Student: What is the starting design, and how does it sit on its target?

The target is a bacterial peptidase M15, or possibly one domain of it: MATRISEHFLREEFACNHCGELPYDPPRQLLEILEDLRAEFDSPVIITSGYRCPIHNRNVGGVKHSRHLEGDAADVKVKGVDPHDVYVFLDQRVGSLGGVGKYNSFTHVDTRGARARW

The starting binder is a 119-residue nanobody: QVQLVESGGGLVQAGGSLRLSCAASGITLSGARTGWYRQAPGKERELVAGISLVVGITYYADSVKGRFTISRDNAKNTVYLQMNSLKPEDTAVYYCAAREGLRDRRKYWGQGTQVTVSS

The predicted pose of the binder on its target:
Amino acid sequence: MATRISEHFLREEFACNHCGELPYDPPRQLLEILEDLRAEFDSPVIITSGYRCPIHNRNVGGVKHSRHLEGDAADVKVKGVDPHDVYVFLDQRVGSLGGVGKYNSFTHVDTRGARARW
Amino acid sequence: QVQLVESGGGLVQAGGSLRLSCAASGITLSGARTGWYRQAPGKERELVAGISLVVGITYYADSVKGRFTISRDNAKNTVYLQMNSLKPEDTAVYYCAAREGLRDRRKYWGQGTQVTVSS
Repeated sequence: MATRISEHFLREEFACNHCGELPYDPPRQLLEILEDLRAEFDSPVIITSGYRCPIHNRNVGGVKHSRHLEGDAADVKVKGVDPHDVYVFLDQRVGSLGGVGKYNSFTHVDTRGARARW
Repeated sequence: QVQLVESGGGLVQAGGSLRLSCAASGITLSGARTGWYRQAPGKERELVAGISLVVGITYYADSVKGRFTISRDNAKNTVYLQMNSLKPEDTAVYYCAAREGLRDRRKYWGQGTQVTVSS
């Protein structure tokens, strides 16, 4: 069942790609960051990975303490925007609220409560 | 009162170039998220190019990357769209838009300028 949890995001967009579970909604802080990201580039934000169950995290090579296991992380793309530019925005917007990771085809963001960059 | 006025549209042969201008009054474009949008008949309005507010970088729809360039002249409070290597599928009404805040502020639109690309 599709449930809108913010202006542009549905709950199911954050469910585990393996099992379809989402134990609870993403933190409000994460949703606000993602809505700001969408607004910055005025373009759809695609959640490529949200919550990961333990099986899925292992299958995709995720680290043991991945924030995706905690449900406060998302891997994202922005339609028509280079992942590097997404990283630059998220790095500035997130600050010390969480982690931001740069990858070739997507950008990782989380609200772990401490600055982490890679 | 905010006003955005587009100019520079017209009829052009495929492969040609046009430069659109959007002059603003009542809003300072250097403090706003600005962009160009287009709408072809029977289609939804789509983003073409923008200048982001927080990081101040330019971004483009995939269909126009490498052919179109957005720029802003802060002294003239004007945003431009340089359109090169035009194709018939670029035919549309082009709109300038500006928003003072990041996401929950009123978005202002110009009246639009027609661009027609003939083969």

Tutor: The model cannot place it reliably, so it has no contacts we can trust. All the structures and binding changes here are computational predictions, not observations. Residues are numbered sequentially along each chain, without an antibody numbering scheme.

Student: The first step is V54Y, in the binder's CDR2 loop, where Val54 has no known partner. Briefly, what does it do to predicted binding?

Tutor: It impairs it. The larger, aromatic tyrosine leaves the placement uncertain, so no contact explains the drop. The starting design remains the parent sequence, the best so far, on which each mutation is made.

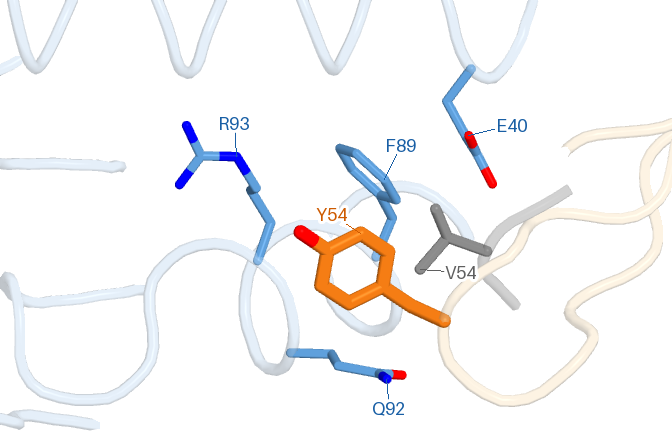
V54Y near target Glu40, Phe89, Gln92 and Arg93, with the old side chain gray, the new one orange and target residues blue. Throughout, dashed lines are the polar contacts of just the one model drawn; the description keeps to bonds found in a majority of the models.

Student: Next, V54L comes with T58P, also in unplaced CDR2. Do they tend to improve or spoil modelled binding?

Tutor: They tend to spoil it, and no dependable pose emerges. Leucine adds bulk and proline restricts the backbone, but their effects cannot be separated.

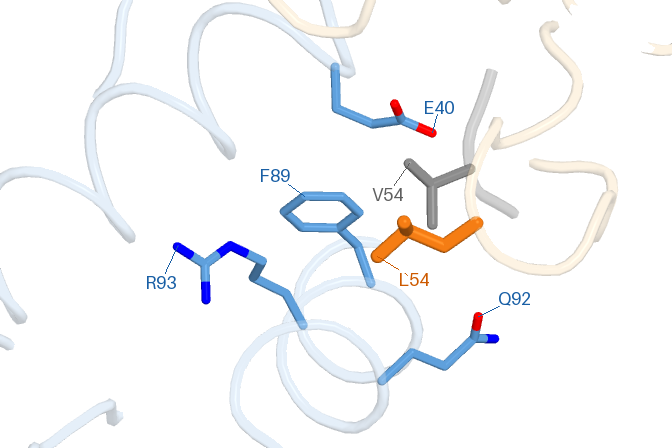
V54L with target Glu40, Phe89, Gln92 and Arg93.

Student: Binder Lys107, in CDR3, has no established contacts either. Does K107R reduce the predicted hold on the target?

Tutor: No, the hold is about the same, and the pose stays unresolved. Keeping the positive charge may be why little changes. The parent sequence keeps its lysine.

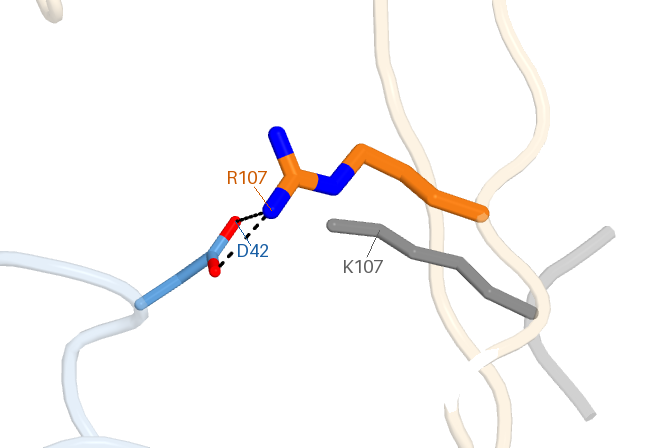
K107R beside target Asp42.

Student: S52E and I57L change two more CDR2 residues without known partners. Are they harmful or helpful to the modelled complex?

Tutor: Harmful. One adds negative charge and the other moves a side-chain branch, but with the binder still unplaced, I cannot blame either.

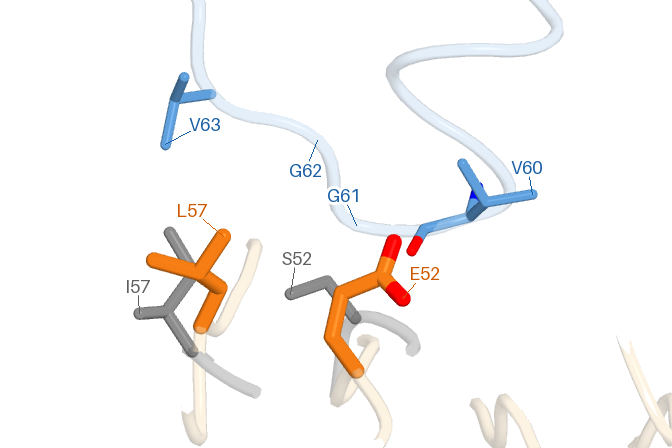
S52E and I57L near target Val60, Gly61, Gly62 and Val63, with the old binder laid onto the new pose.

Student: Now L53W with V54N, at neighboring CDR2 positions whose contacts are unknown. Their effect on predicted binding?

Tutor: They impair it. A bulky ring beside a polar amide yields no trustworthy pose, and so no structural explanation.

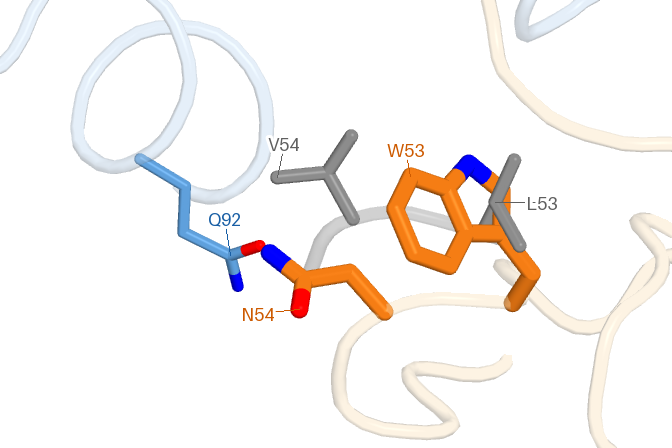
L53W and V54N near target Gln92, with the old binder laid onto the new pose.

Student: L53A trims that same leucine to a methyl group. Does that tend to improve or spoil computed binding?

Tutor: It tends to spoil it. The placement is still doubtful, though the result suggests that leucine supplies something alanine cannot.

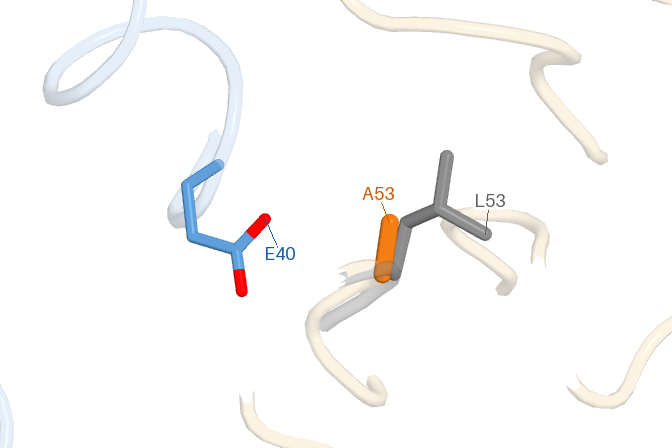
L53A beside target Glu40.

Student: I57V shortens binder Ile57, also without a known partner, by one carbon. Does it weaken the predicted hold?

Tutor: No, the hold becomes firmer, and the binder now has a credible pose. Val57 rests against Asp85 on a target helix. A compact branched side chain may fit there more easily than isoleucine. This becomes the parent sequence.

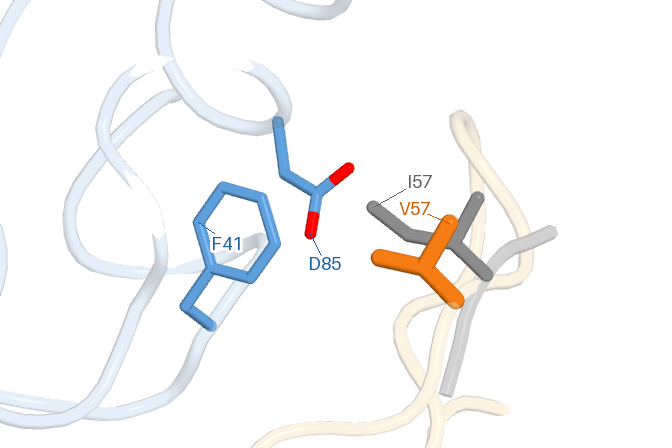
I57V with target Phe41 and Asp85.

Student: In that pose, the backbone of binder Leu53 hydrogen-bonds to target Glu40. Is L53Y harmful or helpful?

Tutor: Harmful, by prediction, and the pose becomes unreliable. Tyrosine could offer the same backbone bond, so that contact does not explain the loss.

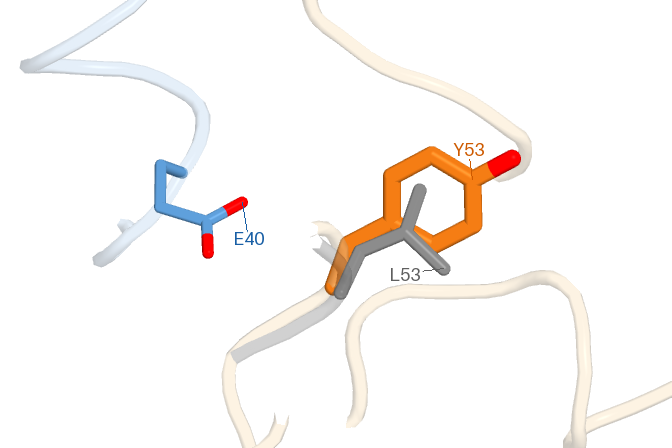
L53Y next to target Glu40.

Student: And L53M, at the same backbone link to Glu40? What happens to modelled binding?

Tutor: It is severely impaired, with no clear placement left. Alanine, tyrosine and now flexible methionine all fall short of leucine. Perhaps leucine's particular shape helps hold the loop in position.

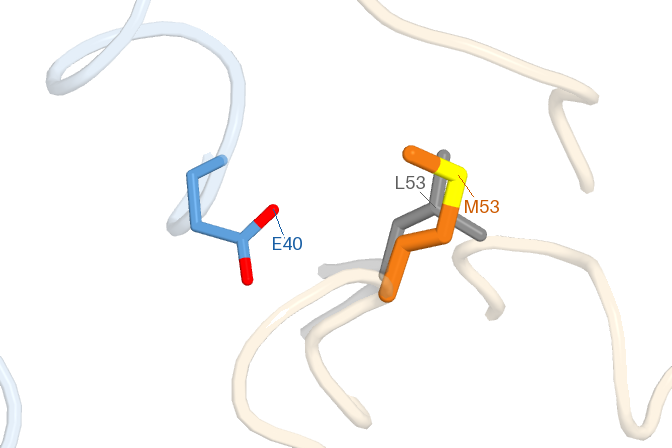
L53M next to target Glu40.

Student: The next step pairs R33H with V57E. Binder Arg33, in CDR1, hydrogen-bonds to the target's Ala39 backbone, lies against Glu40 and Asp42, and forms a salt bridge with Asp42. Val57 touches Asp85. Does the pair improve or spoil predicted binding?

Tutor: It spoils it badly, and the model no longer settles on a pose. Glutamate beside target Asp85 could be repelled, and histidine has less reach than arginine, but neither mutation is isolated.

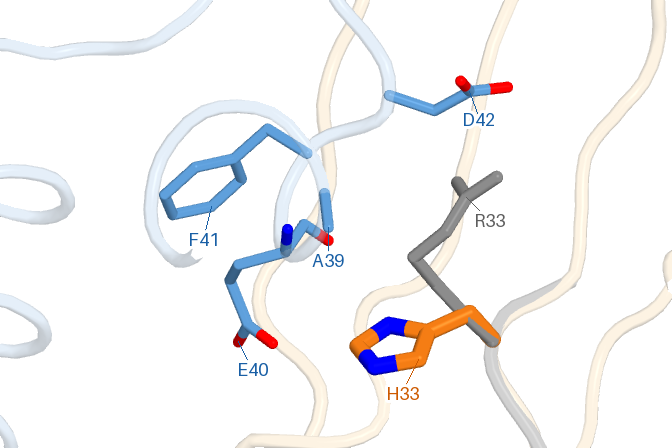
R33H with target Ala39, Glu40, Phe41 and Asp42, the variant laid onto the earlier design's pose.

Student: Binder Arg103, in CDR3, forms salt bridges with target Glu32 and Asp36 and leans on Glu35, Asp36 and Ala39. Does R103Y reduce the computed hold?

Tutor: Yes, the hold is reduced, and the placement turns uncertain. This face of the helix is acidic, so the likely cost is the positive charge that tyrosine lacks.

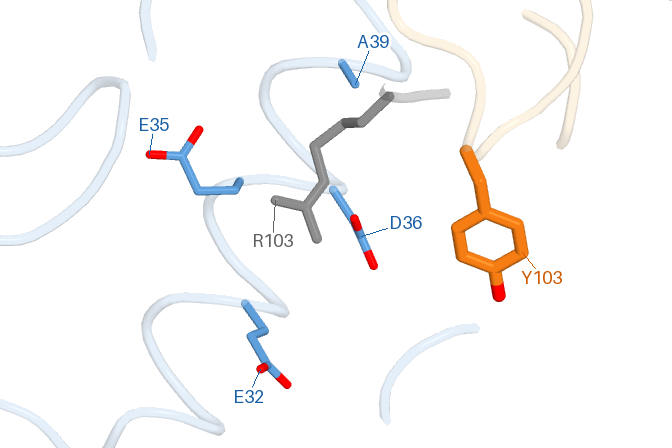
R103Y with target Glu32, Glu35, Asp36 and Ala39.

Student: Binder Ser52 hydrogen-bonds to target Glu40 and sits against both Glu40 and Phe41. Is S52P harmful or helpful to the predicted complex?

Tutor: Very harmful, leaving no reliable pose. Proline has neither a hydroxyl nor a backbone NH to donate, and it may also distort the stretch of CDR2 that grips Glu40.

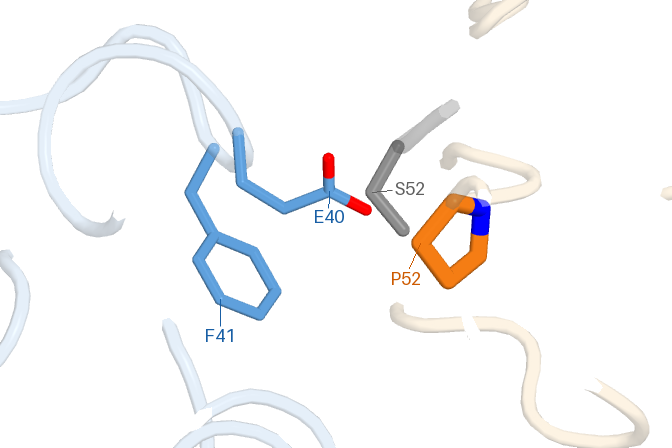
S52P with target Glu40 and Phe41.

Student: V57M replaces the valine resting on target Asp85. Its effect on modelled binding?

Tutor: It impairs it, and the pose is in doubt again. Valine has now outperformed both isoleucine and methionine, which suggests limited room. The parent sequence still carries only I57V.

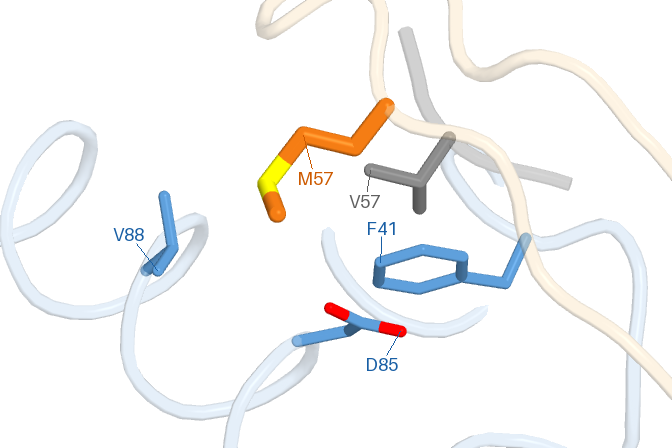
V57M with target Phe41, Asp85 and Val88.

Student: R33Q changes the arginine that bonds to the target's Ala39 backbone, touches Glu40 and pairs with Asp42. Does it tend to improve or spoil predicted binding?

Tutor: It improves it greatly, and this becomes the parent sequence. Gln33 nestles against target Phe41 and Asp42, while binder Arg99 takes up a salt bridge with Asp42. Binder Arg103 loses its contacts with Glu32, Glu35 and Ala39. A shorter, neutral side chain may relieve crowding among the binder's positive charges near Asp42, though the contacts alone do not explain so large a gain.

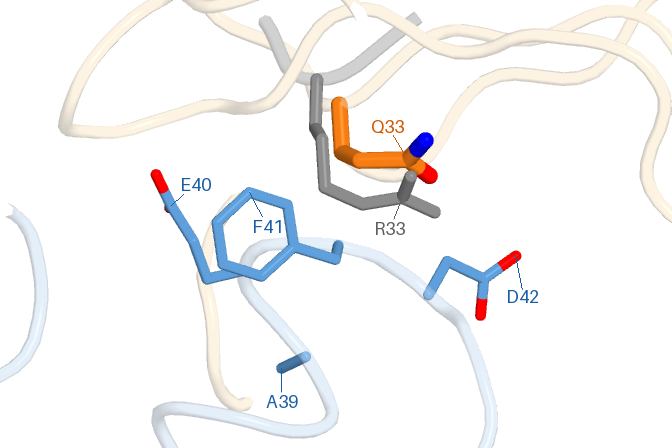
R33Q with target Ala39, Glu40, Phe41 and Asp42.

Student: Next are L53F and Y59F. Binder Leu53 has its backbone bond to Glu40. Tyr59, also in CDR2, hydrogen-bonds to the target's Phe41 backbone and touches Phe41 and Val81. Do they weaken the modelled hold?

Tutor: Yes, sharply. Phe53 keeps the backbone bond and Phe59 still meets Phe41 and Val81, but the hydroxyl's bond is gone, and binder Gln33 loses touch with Phe41 and Asp42. Either mutation could be responsible, although replacing Leu53 alone has been costly each time.

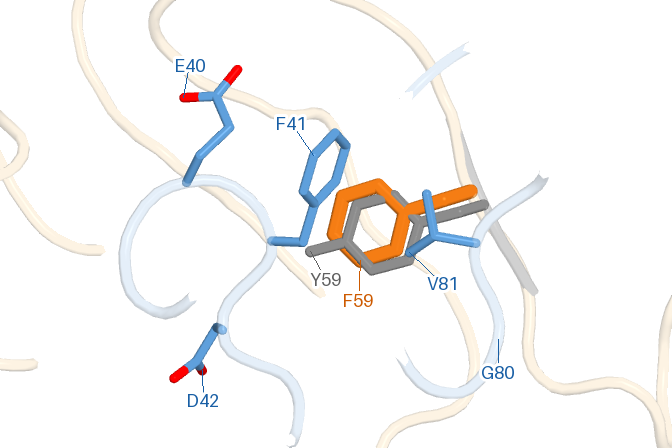
Y59F with target Glu40, Phe41, Asp42, Gly80 and Val81.

Student: Binder Val55, in CDR2, bonds to Glu40 through its backbone and lies against target Val88 and Phe89. Lys107 touches Asp42 and forms a salt bridge with it. Are V55W and K107A together harmful or helpful?

Tutor: Very harmful in the prediction, with no dependable placement. Tryptophan may be too large for that hydrophobic patch, and alanine cannot pair with an acid. This step cannot tell us which matters more.

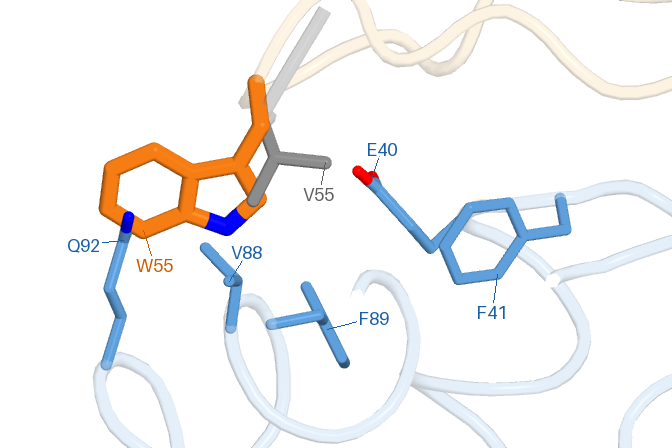
V55W with target Glu40, Phe41, Val88, Phe89 and Gln92, the variant laid onto the earlier design's pose.

Student: Now V54Y comes with Y59V. Binder Val54 has a backbone bond to Glu40 and touches Glu40 and Phe89. Tyr59 still bonds to the Phe41 backbone and touches Phe41 and Val81. What happens to predicted binding?

Tutor: It improves, and both mutations join the parent sequence. Tyr54 keeps valine's contacts, and Val59 keeps the packing without the hydrogen bond. Binder Gln33 trades its packing for hydrogen bonds to the target backbone at Ala39 and Glu40. Framework Tyr37 reaches target Asp42, while Arg99 lets go of it.

A smaller residue at 59 may allow this rearrangement, but neither mutation can take the credit. V54Y alone lowered predicted binding in the starting design, so its effect may depend on the surrounding residues.

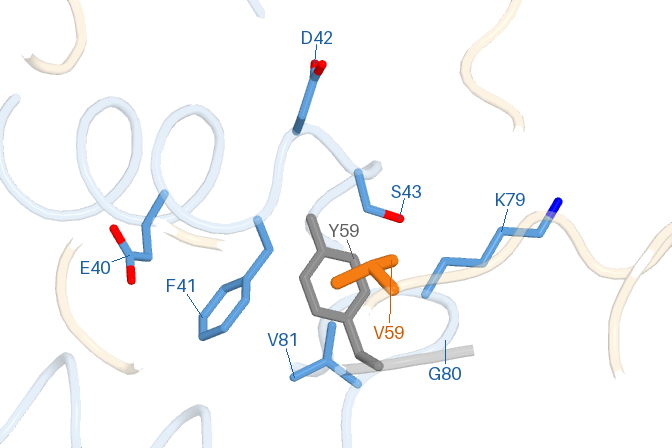
Y59V with target Glu40, Phe41, Asp42, Ser43, Lys79, Gly80 and Val81.

Student: Which design comes out best overall?

Tutor: The one carrying R33Q, V54Y, I57V and Y59V. Its interface is confidently modelled, and its predicted binding is far better than at the start.

Its sequence is: QVQLVESGGGLVQAGGSLRLSCAASGITLSGAQTGWYRQAPGKERELVAGISLYVGVTVYADSVKGRFTISRDNAKNTVYLQMNSLKPEDTAVYYCAAREGLRDRRKYWGQGTQVTVSS

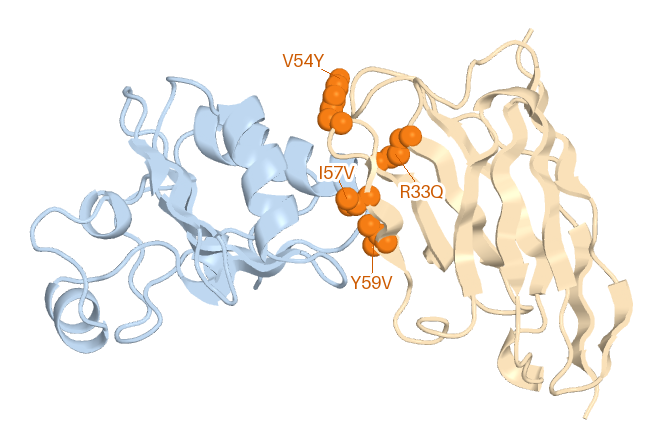
The whole final complex, with the target pale blue, the binder pale orange and side chains that differ from the start as orange spheres.

Student: So what does this target want from a binder?

Tutor: The predictions favor a CDR2 loop fitted around target Glu40, with hydrogen bonds from binder Ser52 and the backbone of Leu53, Tyr54 and Val55. Beside it, they favor compact hydrophobic side chains: binder Val55, Val57 and Val59 together cover target Phe41, Val81, Asp85, Val88 and Phe89. Binder Tyr54 and Leu102 also lie against Glu40 and Phe89.

The acidic edges suit well-placed positive charges. In the final model, binder Arg103 pairs with target Glu32 and Asp36, and Lys107 with Asp42, which framework Tyr37 and Leu47 also contact. Position 33, however, does better with neutral glutamine, which can bond to the target backbone, than with arginine.

The predictions argue against proline at 52, replacing Leu53, lengthening Val57 and giving up the charge of Arg103. An acid at 57, tryptophan at 55 and alanine at 107 are also suspect, though each appears only alongside another mutation.